# Nanobody substitutions against a DUF1840 protein

The target was a DUF1840 domain-containing protein from Gammaproteobacteria, possibly one domain of a longer chain. The site spanned strands, loops and helices, with hydrophobic side chains flanked by charged ones.

Target sequence: MLIKFRGENTGSIQMFGQHAQELLRLMGTSGSEKGALMAEDVPGALAKLEAAIEARKVQDAAATEAAEADAEEAKAEGHDAEPPGPALSTRAVPLIELLKQAVATDSYVMWGP

Starting nanobody: QVQLVESGGRLVQTGGSLRLSCAASGDTSNVTLTGWFRQAPGKEREFVAAIEVSNDDEYYADSVAGRFTISRDNAKNTVALQMNSLKPEDTAIYYCAAYTRLSSGRTHGYWGQGTQVTVSS

Numbering is sequential along each chain, with no antibody scheme applied. All structures and outcomes here are computed predictions, untested by experiment.

At the start, the nanobody gathered hydrophobic residues around target Met38 and Tyr108. CDR2 faced target Arg6 and Lys34, while CDR3 lay along target Glu8, Asn9 and residues 104–108. Each mutant was built on and compared with the template, the best design up to that point.

## 1. Y59W

Y59W ranked worse than the template. In CDR2, Tyr59 had hydrogen-bonded to target Arg6 and rested against Lys34, Gly35 and Met110. Tryptophan still touched Arg6, Lys34 and Met110, but it lacks a hydroxyl and the hydrogen bond disappeared. Binder Leu33 and Phe47 also left target Met38, suggesting that the larger ring disturbed the surrounding fit.

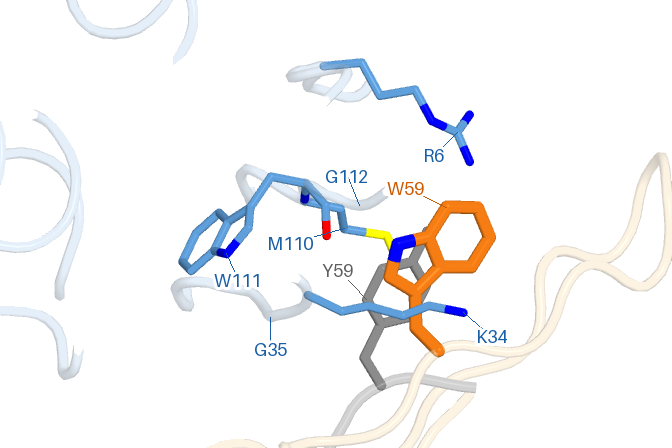
Y59W near target Arg6, Lys34 and Met110, with the old side chain gray, the new one orange and target residues blue. Throughout, dashed lines are the polar contacts of just the one model drawn; the text counts only contacts that most of the models share.

## 2. Y99R

Y99R, in CDR3, was a far poorer predicted binder. Tyr99 had lain against target Met38, Ala39 and Tyr108, with hydrogen bonds to Glu40 and the Ala39 backbone. The mutant could not be placed reliably on the target, so arginine's contacts were unknown. This template may have depended on the ring's contacts.

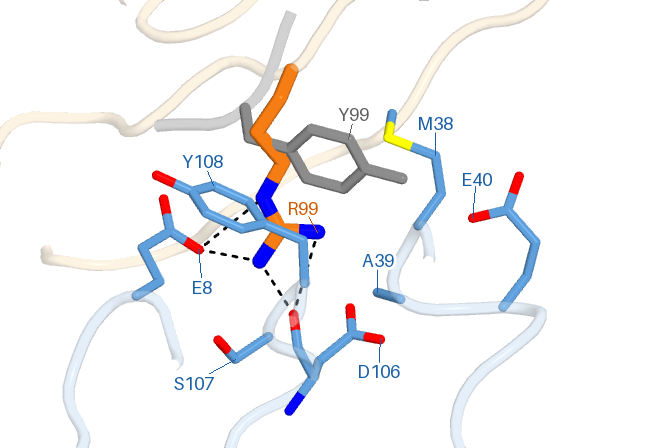
Y99R beside target Met38, Ala39, Glu40 and Tyr108.

## 3. L33F/A50S/T107S

L33F/A50S/T107S was predicted to diminish binding sharply. Leu33 in CDR1 had contacted target Met38, Tyr108 and Met110, and Ala50 in CDR2 had grazed Met38. Thr107 in CDR3 had hydrogen-bonded to the backbone of target Thr105 and Asp106. No dependable complex emerged. Added bulk or polarity near Met38 may have hurt, but the substitutions could not be separated.

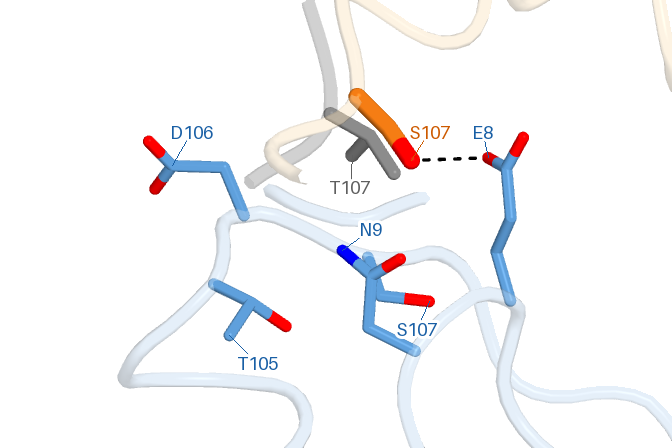
T107S near target Glu8, Thr105, Asp106 and Ser107.

## 4. Y59W/Y99R

The Y59W/Y99R mutant ranked worse. Trp59 again lacked the hydrogen bond to target Arg6, though it made one to the target Trp111 backbone. Arg99 gave up tyrosine's contacts with target Met38, Ala39 and Glu40, kept Tyr108, and formed a salt bridge with Glu8 and a hydrogen bond to the Asp106 backbone. The setback was smaller than with Y99R alone, so the effects did not simply add.

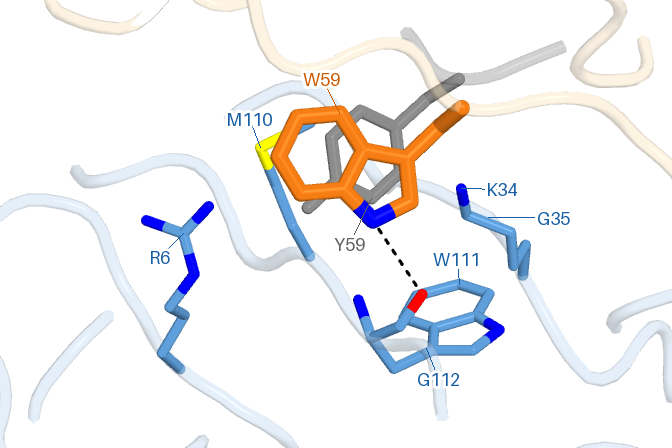
Y59W, from the double mutant, near target Arg6, Lys34, Met110 and Trp111.

## 5. L33Y/Y59F/G105E

L33Y/Y59F/G105E was computed to be highly unfavorable, and its binding mode was uncertain. It enlarged Leu33 beside target Met38 and removed the Tyr59 hydroxyl facing target Arg6. It also put an acid at CDR3 Gly105, whose backbone had hydrogen-bonded to target Asn9, next to acidic Glu8. Any of these could have contributed.

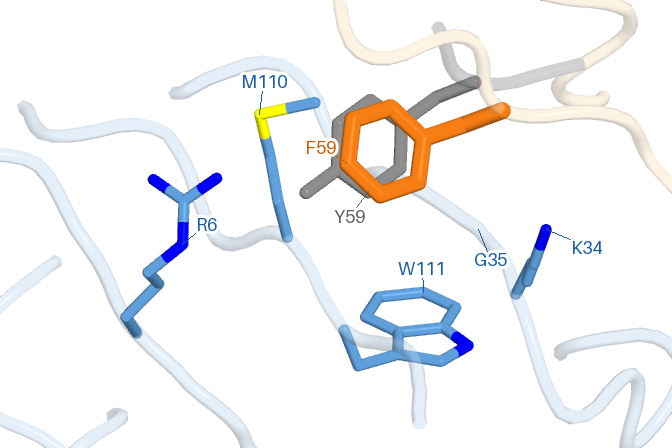
Y59F beside target Arg6, Lys34 and Met110.

## 6. Y99L/R101I/R106G

Y99L/R101I/R106G ranked far worse. These CDR3 substitutions removed the Tyr99 hydroxyl and the arginines that had formed salt bridges, Arg101 with target Glu8 and Arg106 with target Asp106. No trustworthy placement was obtained. Stripping polar and positive groups from a loop facing acids was a plausible cause.

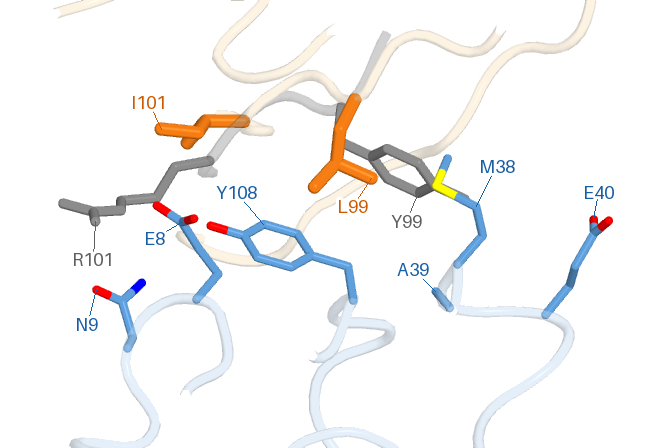
Y99L and R101I near target Glu8, Met38, Glu40 and Tyr108.

## 7. A50F/Y59Q

A50F/Y59Q was predicted to bind more weakly. Ala50 had only brushed target Met38, and phenylalanine may have been too large there. Glutamine can hydrogen-bond, but lacks the flat ring that Tyr59 laid against target Lys34 and Met110. With the mutant's orientation unresolved, both explanations remained tentative.

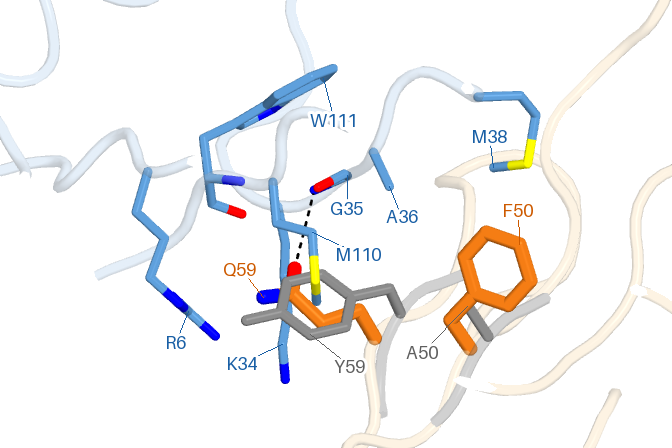
A50F and Y59Q near target Arg6, Lys34, Met38 and Met110.

## 8. E58S/G109K

E58S/G109K was predicted to boost binding and became the template. In CDR2, Ser58 kept the backbone hydrogen bond that Glu58 had made to target Lys34. In CDR3, Gly109 had had no consistent partner, whereas lysine formed a salt bridge with target Glu40. Binder Thr32 and Thr107 also gained hydrogen bonds to target Glu8. The new charge pair was an attractive explanation, although neither substitution was tried alone.

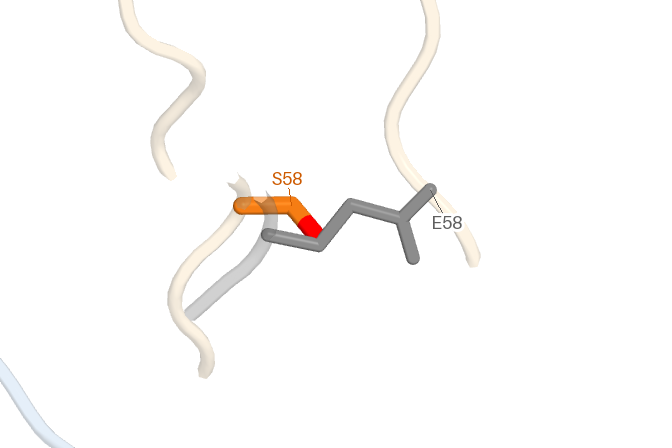
E58S, with no target residue close enough to be drawn.

## 9. S58V/G105T/R106Q

S58V/G105T/R106Q was a much poorer predicted binder. Val58 retained the backbone hydrogen bond to target Lys34, but the threonine replacing Gly105 lost the one to target Asn9. Neutral Gln106 found no lasting partner, giving up arginine's salt bridge with target Asp106 and hydrogen bond to the Ala104 backbone. These losses pointed toward CDR3 without singling out a substitution.

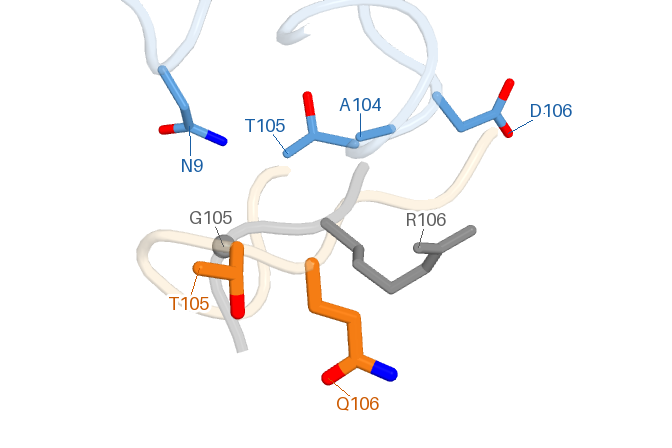
G105T and R106Q near target Asn9, Ala104, Thr105 and Asp106.

## 10. L33Q/D57E/T107L

Predicted binding fell steeply with L33Q/D57E/T107L. Glutamine brought polarity to the Leu33 contact with target Met38 and Tyr108, and glutamate lengthened the CDR2 acid paired with target Lys34. Leucine removed the Thr107 hydroxyl from beside target Glu8 and Ser107. The modelled complex was too uncertain to show which mattered.

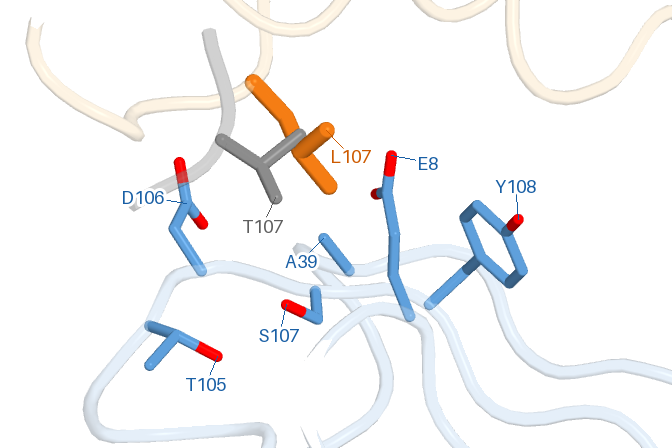
T107L near target Glu8, Thr105, Asp106 and Ser107.

## 11. D57L/Y99I/R101N

D57L/Y99I/R101N ranked far below the template. Leucine could not reproduce the Asp57 salt bridge with target Lys34, nor isoleucine the Tyr99 side-chain hydrogen bonding near target Ala39. Asparagine shortened and neutralized Arg101, which had reached target Glu8 and Asn9. Losing polar partners across the site may explain why no convincing arrangement was found.

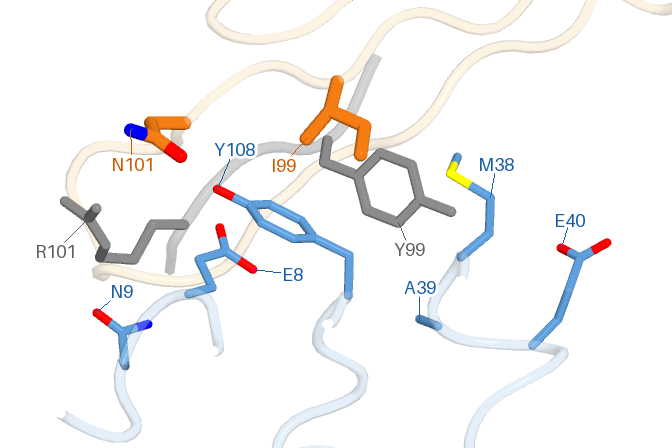
Y99I and R101N beside target Glu8, Asn9, Ala39 and Tyr108.

## 12. L33W/T100D/R106Y

L33W/T100D/R106Y was computed to be strongly unfavorable. Tryptophan added bulk where Leu33 met target Met38 and Tyr108. Aspartate replaced CDR3 Thr100, which had skimmed target Glu8, and tyrosine removed the Arg106 charge opposite target Asp106. Crowding and charge repulsion were both possible, but no reliable structure distinguished them.

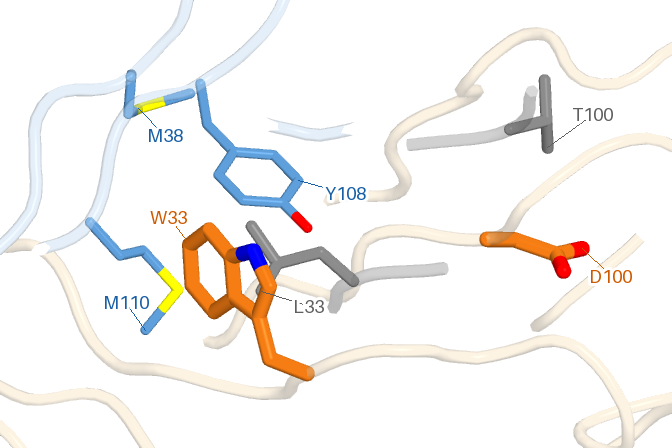
L33W and T100D, with target Met38, Tyr108 and Met110.

## 13. G105S

G105S was predicted to bind more weakly. Serine lost glycine's backbone hydrogen bond and only grazed target Asn9 and Thr105. Nearby, binder Arg106 lost its salt bridge with target Asp106, and binder Thr107 its hydrogen bonds to target Glu8 and Thr105. Glycine permits backbone angles that other residues resist, so it probably helped shape this loop.

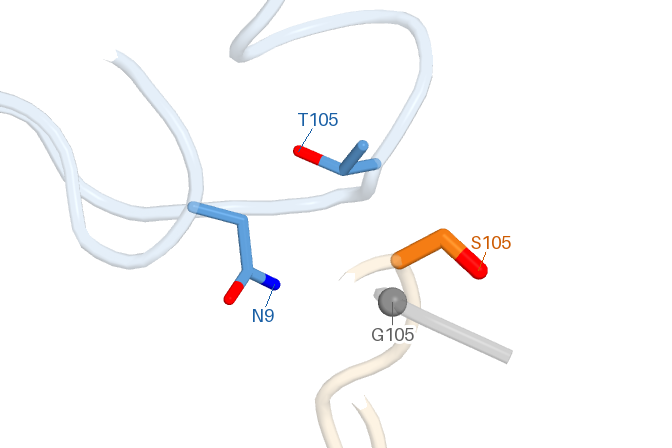
G105S beside target Asn9 and Thr105.

## 14. T107S

T107S ranked better and was carried forward. Like threonine, serine hydrogen-bonded to target Glu8 and the target Thr105 backbone. It touched target Ser107 but no longer hydrogen-bonded to it, and binder Gly105 lost its bond to target Asn9. The contacts did not explain the gain.

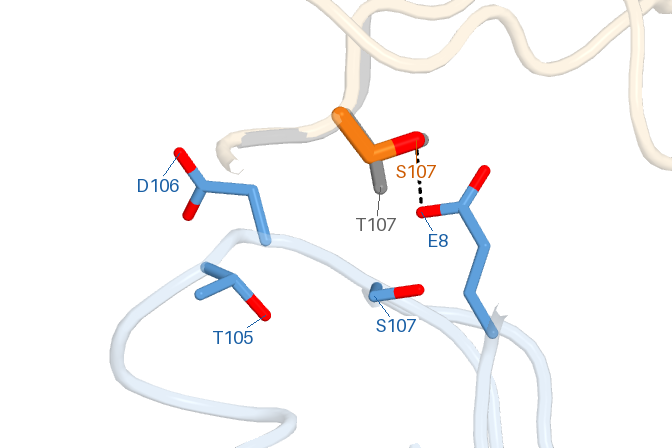
T107S near target Glu8, Thr105, Asp106 and Ser107.

## 15. T32S/S58E/S107T

T32S/S58E/S107T was predicted to diminish binding greatly. In CDR1, Ser32 kept hydrogen bonds to target Glu8 and Tyr108 but lost threonine's close packing against Glu8. Glu58 kept the backbone bond to target Lys34, and Thr107 regained its hydrogen bond to target Ser107. Although the mutant undid substitutions from both improved templates, these modest contact changes did not account for so large a drop.

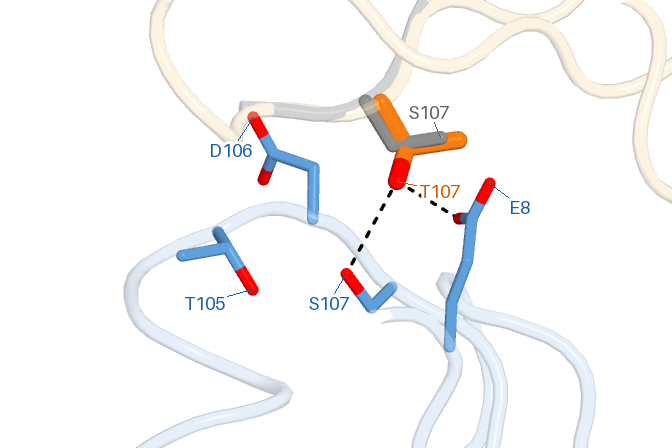
S107T beside target Glu8, Thr105, Asp106 and Ser107.

## 16. A50V/Y99R/S107T

A50V/Y99R/S107T was a better predicted binder and became the template. Val50 settled against target Met38, which alanine had scarcely reached. Arg99 left target Met38 and Ala39, stayed against Tyr108, and formed salt bridges with Glu8 and Asp106. Thr107 hydrogen-bonded to target Asp106 in place of Glu8 and Thr105.

Y99R had ranked worse in mutants 2 and 4, so its effect apparently depended on context. Val50 may have covered Met38, and Lys109 Glu40, freeing position 99 to face the other acids. No mutant isolated this.

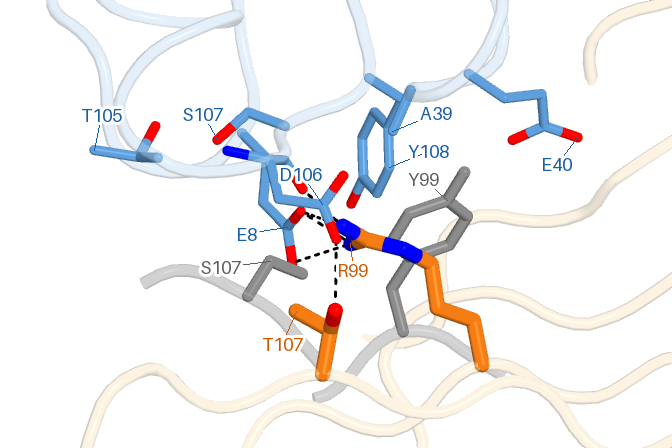
Y99R and S107T near target Glu8, Asp106 and Tyr108.

## 17. L33I/R101L

L33I/R101L was computed to be unfavorable. Ile33 touched target Tyr108 but, unlike leucine, missed Met38. Leu101 still lay against target Glu8, without arginine's salt bridge or its hydrogen bonds to the target Thr105 and Asp106 backbone. Binder Arg99 also lost its salt bridge with Asp106. Altered shape and lost charge may both have counted.

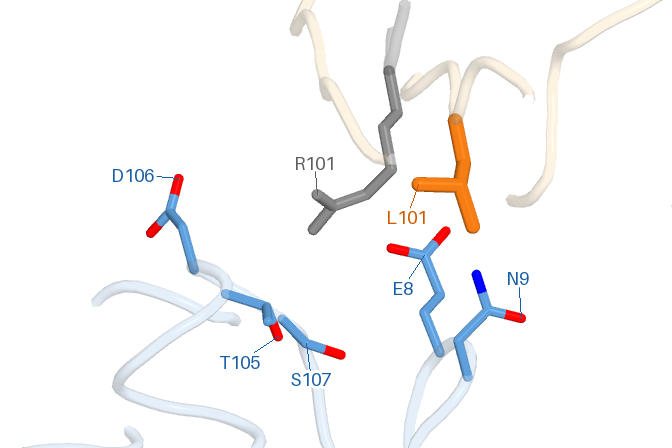
R101L beside target Glu8, Thr105 and Asp106.

## 18. N55E/T107Y

N55E/T107Y ranked worse. In CDR2, Glu55 made closer contact with target Arg6 than asparagine had, but formed no salt bridge. Tyr107 traded the hydrogen bond to target Asp106 for one to Asn9 and leaned against Glu8. The salt bridges from binder Arg99 to Asp106 and from binder Arg101 to Glu8 disappeared, suggesting that the ring displaced its neighbors.

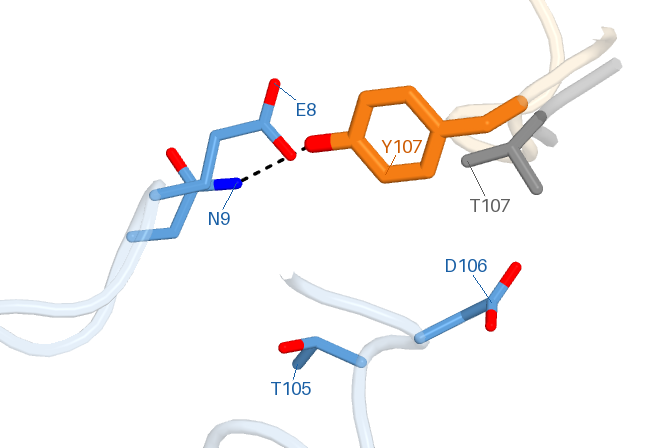
T107Y near target Glu8, Asn9 and Asp106.

## The final design and what the target favored

Mutant 16 was the best overall. It carried A50V/E58S/Y99R/G109K, with position 107 back at threonine. It ranked far better than the starting nanobody, and its interface was predicted with confidence.

Final nanobody: QVQLVESGGRLVQTGGSLRLSCAASGDTSNVTLTGWFRQAPGKEREFVAVIEVSNDDSYYADSVAGRFTISRDNAKNTVALQMNSLKPEDTAIYYCAARTRLSSGRTHKYWGQGTQVTVSS

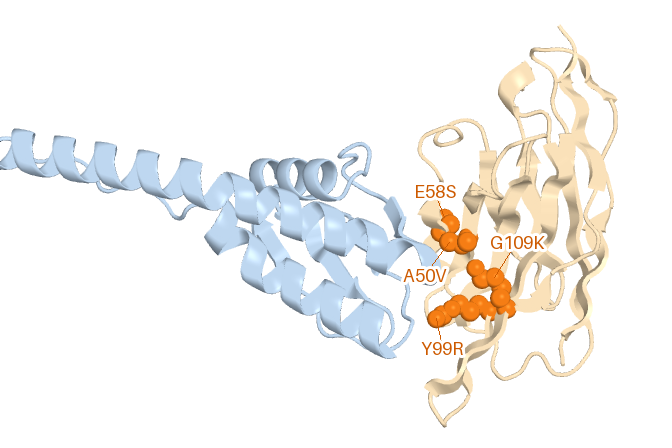
The final complex, with the target pale blue, the nanobody pale orange and side chains that differ from the start as orange spheres.

The predictions favored a hydrophobic center with matched charges around it. Binder Leu33, Val50 and framework Phe37 and Phe47 surrounded target Met38. Mutants with an aromatic or polar residue at 33 or 50 all ranked worse, though each carried other substitutions.

Opposite target Arg6 and Lys34, the favored design combined the Glu52 salt bridge, the Tyr59 ring and hydroxyl, and a backbone hydrogen bond from Ser58. Framework Asp62 hydrogen-bonded to target Ser30 and Ser32, and binder Thr32 to target Glu8.

Against the target's acids, the predictions favored a positive CDR3: Arg99 and Arg101 for Glu8 and Asp106, and Lys109 for Glu40. Arg99 appeared only in one improved design, alongside Val50 and Lys109. Binder position 105 did best as glycine, and 107 as serine or threonine. The changes to avoid, on these predictions, were replacing Tyr59, neutralizing Arg101 or Arg106, and adding bulk at 33, 105 or 107, although most of that evidence came from combined substitutions.